Student: An exposed tryptophan stands out on this target's surface, with a tyrosine, a methionine and several charged residues around it. What is the target, and what is set against it?

Tutor: The target is HisF, the cyclase subunit of imidazole glycerol phosphate synthase from Blochmanniella pennsylvanica, an enzyme of histidine biosynthesis. The binder is a nanobody. Structures and binding outcomes alike are computed from models of the two chains together, not measured.

Student: Here are the two chains, each numbered straight along the sequence shown.
Target: MLAKRIIPCLDVGNNKVIKGIQFKDHKIVGDILELANRYAKSGADELVFYDITASPNDQVVNKRWISQIAKVINIPFCVAGGINTLKQAKQILASGADKISINSPALINPMLIQELADHLGTQCVVVSIDTWHNPQKKIYQVKCYTGDSTRAKITTWQTLDWVKKVQEYGAGEIVLNMMNQDGMKNGYDLDQLRNIRKHCQVPLIASGGAGTYQHFLEAFRDADVDGALAASVFHNQIIDIHKLKQFLNKEGIKIRLC
Starting nanobody: QVQLQESGGGLVQAGGSLRLSCAASGSTSSIDIMGWYRQAPGKEREFVAAIFSEGIKNYADSVKGRFTISRDNAKNTVYLQMNSLKPEDTAVYYCAVGLKRRRSGLYWGQGTQVTVSS

Predicted complex (target, then binder):
Amino acid sequence: MLAKRIIPCLDVGNNKVIKGIQFKDHKIVGDILELANRYAKSGADELVFYDITASPNDQVVNKRWISQIAKVINIPFCVAGGINTLKQAKQILASGADKISINSPALINPMLIQELADHLGTQCVVVSIDTWHNPQKKIYQVKCYTGDSTRAKITTWQTLDWVKKVQEYGAGEIVLNMMNQDGMKNGYDLDQLRNIRKHCQVPLIASGGAGTYQHFLEAFRDADVDGALAASVFHNQIIDIHKLKQFLNKEGIKIRLC
Amino acid sequence: QVQLQESGGGLVQAGGSLRLSCAASGSTSSIDIMGWYRQAPGKEREFVAAIFSEGIKNYADSVKGRFTISRDNAKNTVYLQMNSLKPEDTAVYYCAVGLKRRRSGLYWGQGTQVTVSS
């Protein structure tokens, strides 16, 4: 049995503060390095960085912060955002990231998953899925471009069908972003997680809805996820990662304490 | 193994149309997604369009509304109807095929040249 993972998520960008507030200049990048180092020392198992300012032409900035992160932490980290090609993914891994994550690019071109898995290995390829429970239709639908309100839309994919398809194409890990629960701190959609788990043969990461130690326990114990991704509960110090891991260990969850 | 053979490329004036075909042969029973990429001189290969065996279609933004992808599952053949062609569409067009199996990667055709004169 593999140990369960606690995974803080950090946004990166010129106009983004670590806690999701707008930022600009090198001082804000330095704050990300400090926060990343603090999470690694607090017992985080991995980190995820969403690069909200990534563009095809911003190669120097992306390389610097990635390589700087790689120098200050000794845990694996994943880079997401703006990855549309094999070349871009190779550059990110060469800069020191351990994994890359794609969302909308995979929905636009599912062959990208197969290309990345073939050249980089499945263990490097994370597919993030924004899942929306439609209350009228009583189905789970995949959304794309959810970070941009002018482009956000519901795709033709039901969530379970897309989960199956990305695995067939070589995704090595799936992050399920539960949009209805995101930011609410009322817990995860355990019914959905249990159902997805049955059809997910790769690591499954829960995202969206965590607010308490009990919510993490429910995801691990009741839905058998492999990791839990969260942002604001850690950034706002509502939950201390070390104490969370002690709680989970006491409750019988296999989790690394050092 | 899967072998891919493209056809239908050529020279056309701007505003014109071409239809590309790609026939798959060999071990074709596990083919799921078929599609097209293109590569202009000095540029990276880029996605154009794809179609799943169940008929779901995807297009790059640059070709949406002008190009139509279709397939004949019985013949294991994918088609790309290219209308309202622009000089910017000039490229070598590659057929690509993905199987249902993990880690199989993509199979590629040899490419067919499309040249759009102004």
């Amino acid at each position: 049995m593999l140990a369960k993972r606690i995974i803080p998520c950090l946004d990166v960008g010129n106009n983004k503060v670590i806690k999701g507030i707008q930022f600009k200049d090198h001082k804000i990048v330095g704050d990300i390095l400090e926060l990343a180092n603090r999470y690694a020392k607090s017992g985080a198992d991995e980190l995820v960085f969403y690069d909200i300012t990534a563009s095809p032409n911003d190669q120097v900035v992306n390389k610097r912060w990635i390589s700087q992160i790689a120098k200050v932490i000794n845990i694996p980290f994943c880079v997401a955002g703006g990855i549309n090609t094999l070349k871009q993914a190779k550059q990110i891994l060469a800069s020191g990231a351990d994994k890359i994550s794609i969302n909308s690019p995979a929905l636009i071109n599912p062959m990208l998953i197969q290309e990345l898995a073939d050249h980089l290995g499945t263990q490097c390829v994370v597919v993030s899925i924004d899942t929306w429970h439609n209350p009228q239709k009583k189905i789970y639908q995949v959304k794309c471009y959810t970070g941009d309100s002018t482009r956000a839309k519901i795709t033709t994919w039901q969530t379970l069908d897309w989960v199956k398809k990305v695995q067939e194409y070589g995704a090595g890990e799936i992050v399920l972003n539960m949009m209805n629960q995101d930011g609410m701190k009322n817990g995860y959609d355990l019914d959905q997680l249990r159902n997805i788990r049955k059809h997910c043969q790769v690591p499954l990461i829960a995202s969206g809805g965590a607010g308490t130690y009990q919510h993490f326990l429910e995801a691990f114990r009741d839905a058998d996820v492999d990791g839990a991704l969260a942002a604001s509960v850690f950034h706002n110090q509502i939950i201390d990662i070390h104490k969370l891991k002690q709680f989970l260990n006491k409750e019988g969850i296999k989790i690394r304490l050092c | 193994q899967v072998q891919l053979q493209e056809s239908g490329g050529g020279l056309v004036q701007a505003g014109g149309s071409l239809r590309l075909s790609c026939a798959a042969s060999g071990s074709t029973s596990s083919i799921d997604i078929m599609g097209w990429y293109r590569q202009a001189p000095g540029k990276e290969r880029e996605f154009v369009a794809a179609i799943f065996s169940e008929g779901i279609k995807n297009y790059a933004d640059s070709v949406k509304g002008r190009f139509t992808i279709s397939r004949d599952n019985a013949k294991n053949t994918v088609y790309l109807q290219m209308n309202s062609l622009k000089p910017e569409d000039t490229a070598v067009y590659y057929c690509a095929v993905g199987l249902k199996r993990r880690r199989s990667g993509l199979y590629w055709g040899q490419g067919t040249q499309v040249t759009v004169s102004s």
The tryptophan is the target's W157. In the starting model, the binder's F52, in CDR2, rests against it and against the target's P110, K165 and Y169. G35, in CDR1, only grazes the target's M111. What happens with G35N and F52Y together?

Tutor: Predicted binding is much weaker, so the starting design remains the current lead. The model finds no reliable placement for this mutant, so no new contacts can be read. Both substitutions add polarity close to greasy target residues, which may be the trouble, but the pair can't be split.

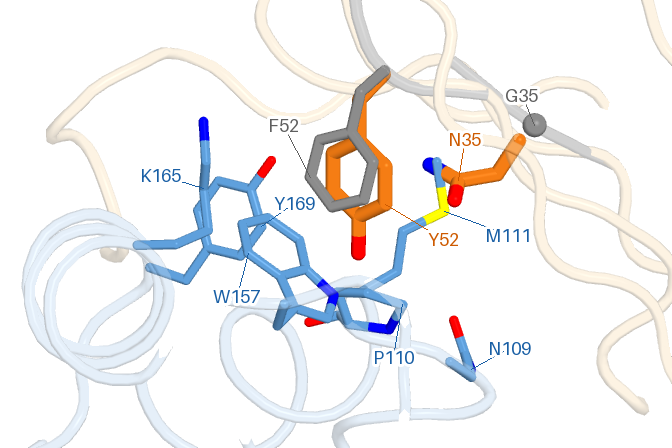
G35N and F52Y, with the old side chains in gray, the new ones in orange, and the target's N109, P110, M111, W157, K165 and Y169 in blue. Each close-up shows one of several predicted models, with close polar atoms joined by dashes; the description keeps to bonds found in a majority of the models.

Student: Next is A96Y. A96 is a small CDR3 residue with marginal contact to the target's M111. Does a large aromatic ring do more there?

Tutor: It is predicted to destabilize the complex severely, and the current lead stays. Again the modelled pose is too uncertain to show what Y96 touches. Its bulk is the likely problem, since tyrosine needs far more room than alanine.

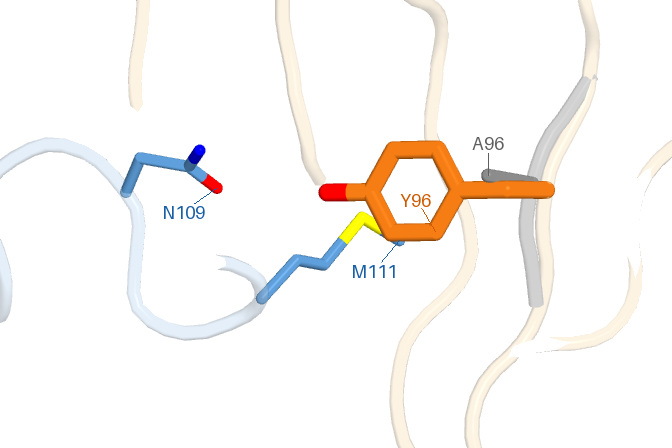
A96Y beside the target's N109 and M111.

Student: R102I swaps a charged CDR3 residue for a greasy one. R102 meets the target's E168 through a hydrogen bond between the two backbones. Does the side chain matter?

Tutor: This mutant underperforms in silico, clearly though not drastically, and R102 is kept. I102 makes only slight contact with the target's Q167 and E168, and the backbone hydrogen bond is gone. Elsewhere, the binder's D61 gains a salt bridge with the target's R151, while D32 no longer lies against Y169. One plausible reason is the loss of a positive charge near acidic E168.

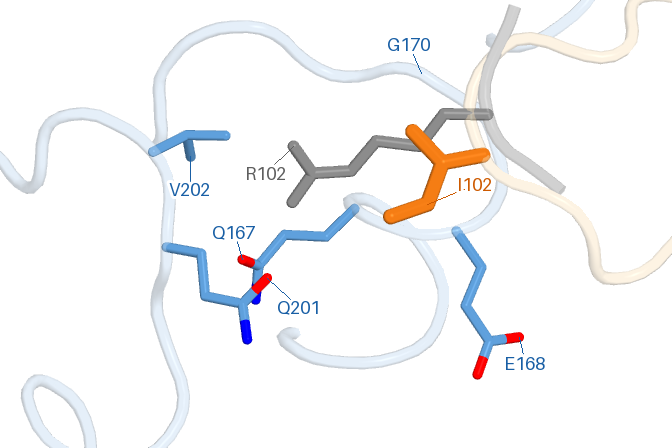
R102I with the target's Q167, E168, G170, Q201 and V202.

Student: Now two CDR3 leucines turn acidic: L99D and L106E. L99 makes a backbone hydrogen bond to the target's Q114, and L106 sits against M111 and Q114.

Tutor: Together they are expected to hurt binding badly, so both leucines remain. No dependable pose emerges, and the new contacts are unknown. A negative charge is a poor replacement for a greasy side chain beside M111, which may explain part of the loss. The pair doesn't show which substitution does more harm.

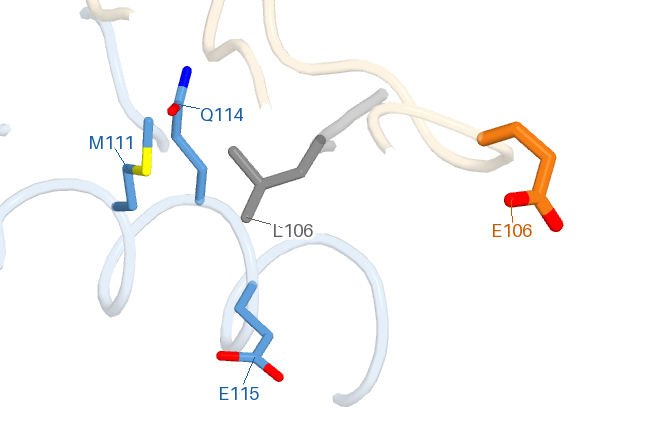
L106E with the target's M111, Q114 and E115.

Student: E54D and K100R both keep their charge and change only size or shape. E54, in CDR2, is just within reach of the target's K165, and K100, in CDR3, is just within reach of E168.

Tutor: This mutant outperforms the lead in silico, and both substitutions carry forward. The contacts don't explain why: D54 has no lasting contact with the target, and R100 comes near K165, a like charge that should not help by itself. Neither substitution can be given the credit.

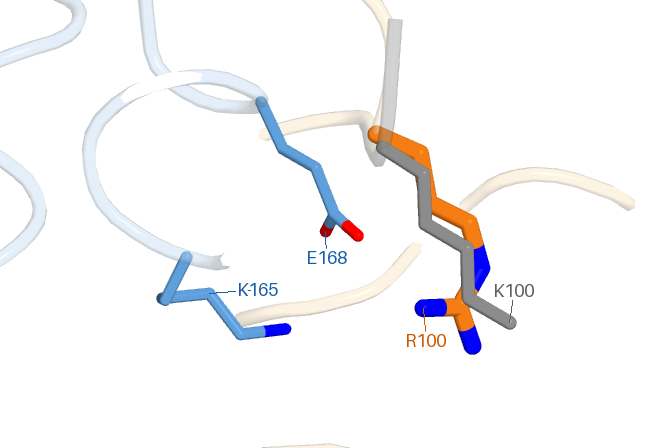
K100R with the target's K165 and E168.

Student: With D54 and R100 in place, A50G trims a CDR2 residue lightly touching the target's M111, while G105L enlarges a CDR3 residue that lightly touches Q114 and D118.

Tutor: Predicted binding is far weaker, and the current lead is unchanged. The model can't place this mutant with any certainty. Leucine is much bulkier than glycine, so crowding at 105 is a reasonable suspicion, though A50G can't be cleared.

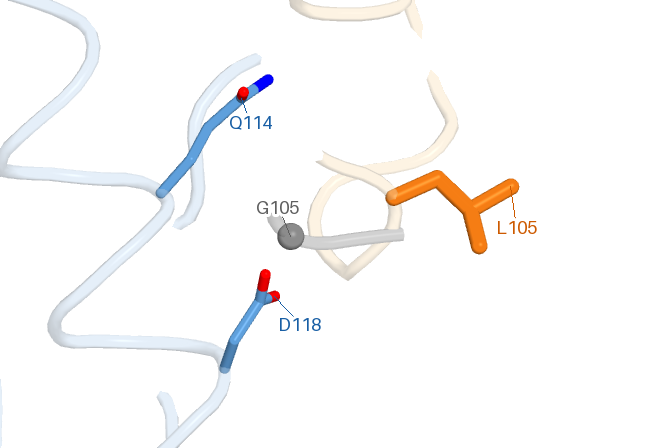
G105L with the target's Q114 and D118.

Student: I56R puts a long, charged side chain in CDR2, where I56 lies against the target's W157. Does giving up a greasy contact with a tryptophan cost anything?

Tutor: Quite the opposite: the substitution is predicted to strengthen binding by a wide margin, and R56 joins the lead. R56 still lies along W157 and adds hydrogen bonds to T156, both to its backbone and to its side chain. A polar residue probably suits this spot better than isoleucine. Whether the hydrogen bonds themselves matter is not something this mutant settles.

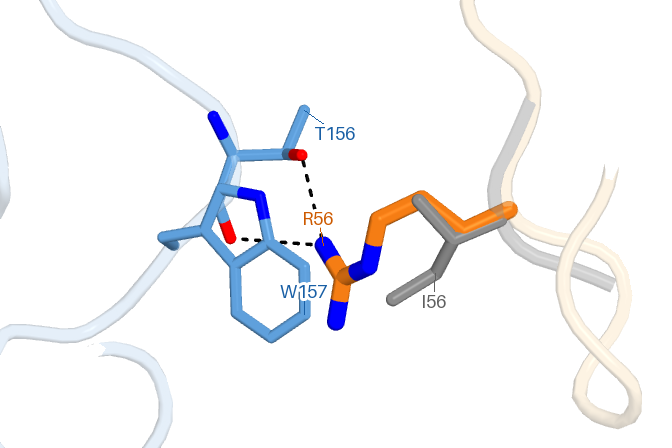
I56R with the target's T156 and W157.

Student: G98A and L99G make small changes in CDR3. G98 is only marginally near the target's Q114, and L99 holds its backbone hydrogen bond to that same residue.

Tutor: Small on paper, but the pair is expected to hurt binding a great deal, so G98 and L99 stay. A98 makes slight contact with M111 and Q114, and G99 with Q114 and Y169. L99's hydrogen bond disappears, as do those from the binder's N58 side chain to the backbone of the target's L107 and I108. Losing the hold on Q114 may contribute, but the two substitutions remain tangled.

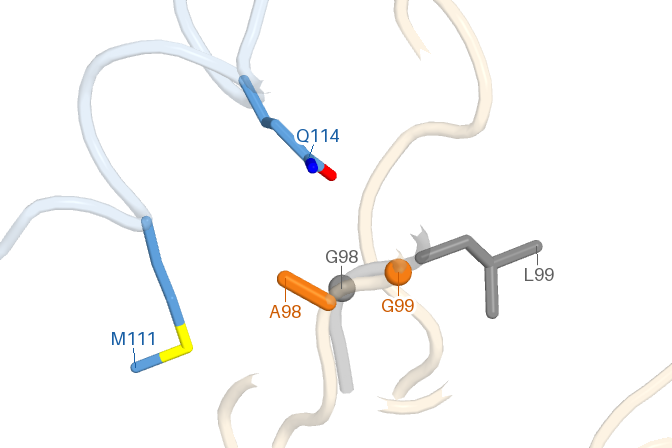
G98A and L99G with the target's M111 and Q114.

Student: N58F tests that CDR2 asparagine directly. In the lead, its side chain hydrogen-bonds to the backbone of the target's L107 and I108. Could an aromatic ring find grip there instead?

Tutor: It does find greasy contact, with I108 and P110, yet the mutant underperforms by a large margin in silico and N58 is retained. The binder's F47 loses its contact with M111, and R56 loses its hydrogen bonds to T156. A likely reading is that the bulky ring disturbs its neighbours.

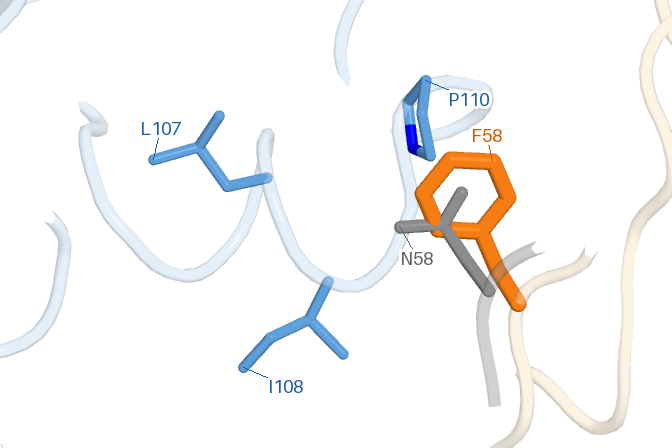
N58F with the target's L107, I108 and P110.

Student: F52M and S104P come together. F52 still rests on the target's P110, W157, K165 and Y169, while S104, in CDR3, has slight contact with Q114 and D118.

Tutor: The pair is predicted to stabilize the complex, a plain gain, and both substitutions enter the lead. M52 keeps W157, K165 and Y169 but gives up P110, and P104 is only faintly in touch with D118. The binder's R101 now engages the target's E168 with a salt bridge, a backbone hydrogen bond and side-chain contact. That pairing of opposite charges may outweigh the losses: N58's hydrogen bonds to L107 and I108, and a salt bridge from D61 to R151. Which substitution brings the gain is unresolved.

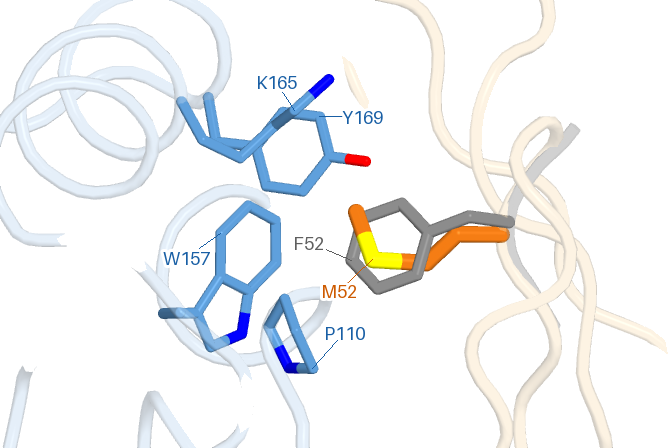
F52M with the target's P110, W157, K165 and Y169.

Student: I33Y and G105D are next. I33, in CDR1, nestles against the target's P110, M111 and Y169. G105 now makes a backbone hydrogen bond to D118.

Tutor: Predicted binding drops sharply, and the lead keeps I33 and G105. No pose is firm enough to describe new contacts. Both substitutions add bulk, which may not fit, but the mutant can't say which one is at fault.

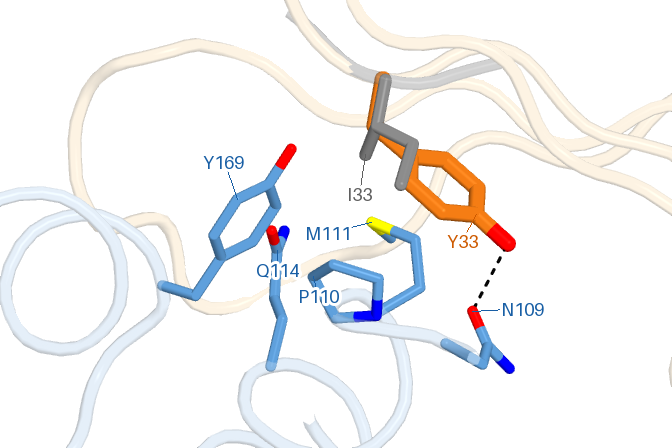
I33Y with the target's N109, P110, M111, Q114 and Y169.

Student: I33R changes that CDR1 position alone. Can arginine replace isoleucine's contacts with P110, M111 and Y169?

Tutor: No, the substitution is predicted to weaken binding greatly, and I33 remains. The whole binder shifts, and R33 finds no stable partner on the target. D32 loses its contact with Y169, and F47 its contact with M111. A charged side chain is probably a poor match for these largely greasy surroundings.

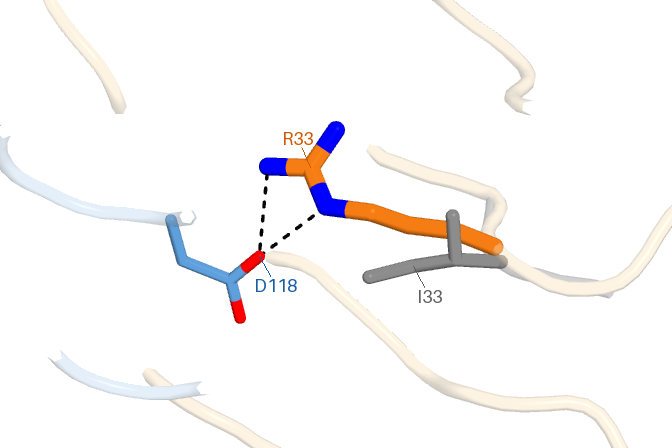
I33R near the target's D118, with the old binder laid onto the new pose.

Student: I33K comes with L99I. The old residues are the same isoleucine against P110, M111 and Y169, and the leucine whose backbone hydrogen-bonds to Q114.

Tutor: This mutant, too, is expected to hurt binding severely, and the lead is unchanged. Its modelled pose is unreliable, so the new contacts are unknown. Lysine brings a charge to position 33, as arginine does, and that is a likely contributor. The share owed to L99I is unclear.

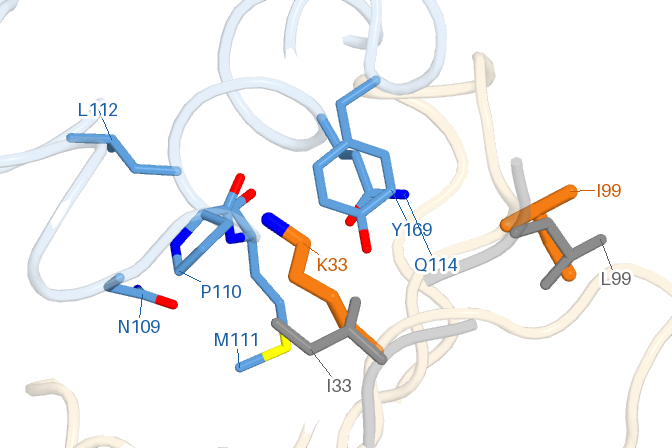
I33K and L99I with the target's N109, P110, M111, L112, Q114 and Y169.

Student: R56S takes away R56's hydrogen bonds to the target's T156 and its contact with W157. How much do they count?

Tutor: Apparently little: predicted binding is about the same, and the lead keeps R56. S56 has no steady contact with the target at all. Serine and arginine are both polar, so avoiding a greasy residue here may matter more than the particular contacts arginine makes.

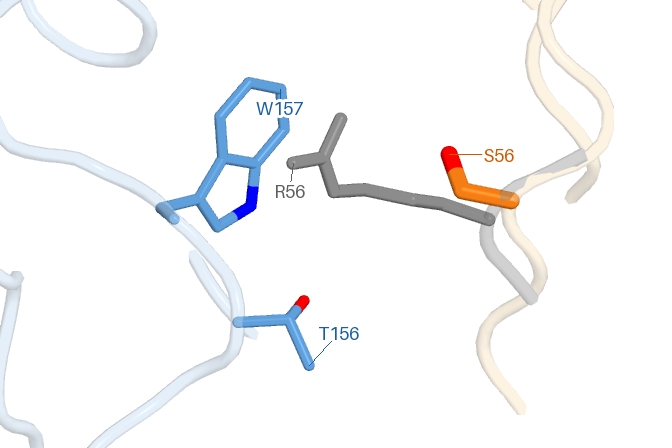
R56S with the target's T156 and W157.

Student: L99P and R100D change neighbouring CDR3 residues. L99 has its backbone hydrogen bond to Q114. R100 lies against E168, with the like charge of K165 nearby.

Tutor: The pair underperforms in silico, a plain loss, so neither is adopted. P99 leans on Y169 instead, and D100 has no steady contact. The binder's Y37 gains a hydrogen bond to E115 and A50 gains contact with M111, but M52 loses K165, and R101 loses its backbone hydrogen bond and side-chain contact with E168. Reversing the charge near acidic E168 may be part of the cause, though L99P is not ruled out.

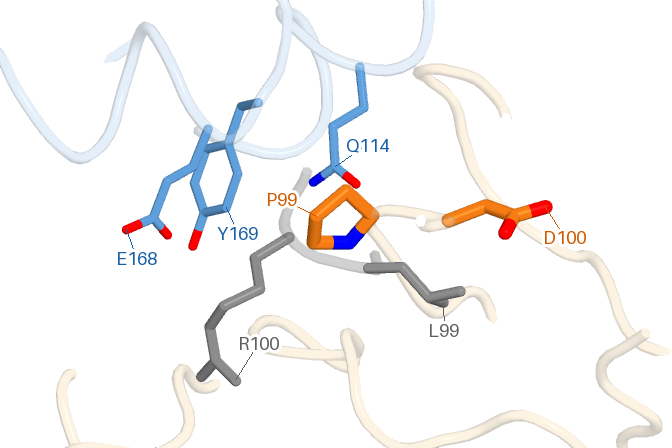
L99P and R100D with the target's Q114, E168 and Y169.

Student: So which design stands as the overall best?

Tutor: It is the lead carrying F52M, E54D, I56R, K100R and S104P, and its predicted binding is far stronger than the starting design's.
Final nanobody: QVQLQESGGGLVQAGGSLRLSCAASGSTSSIDIMGWYRQAPGKEREFVAAIMSDGRKNYADSVKGRFTISRDNAKNTVYLQMNSLKPEDTAVYYCAVGLRRRRPGLYWGQGTQVTVSS

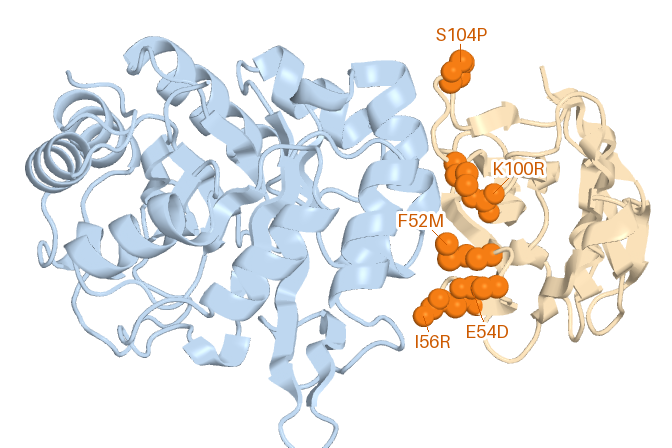
The whole final complex, with the target in pale blue, the binder in pale orange, and the side chains that differ from the start as orange spheres.

Student: What, then, does this target want from a binder?

Tutor: The predictions favor a greasy, uncharged residue at binder position 33, against the target's P110, M111 and Y169. Arginine fails there alone, and lysine and tyrosine fail in pairs. Position 96 favors something small, at least over tyrosine. Leucine is the safest choice at 99 and 106, though every alternative tried there came with a second substitution.

In CDR2, position 52 accepts methionine beside W157 and Y169, while tyrosine fares badly, both in paired tests. Position 56 favors arginine or serine over isoleucine, and 58 favors asparagine over phenylalanine.

Near the target's E168, positive charge looks useful: R102 beats isoleucine, and R101 forms a salt bridge in the final model. Arginine at 100 fits that pattern, but only paired tests support it. Glycine at 105, beside D118, looks worth keeping, with the same caution.

What to avoid is added bulk at tight positions and charge facing M111. Contacts deserve some skepticism too: R56's hydrogen bonds look persuasive, yet serine does about as well without them.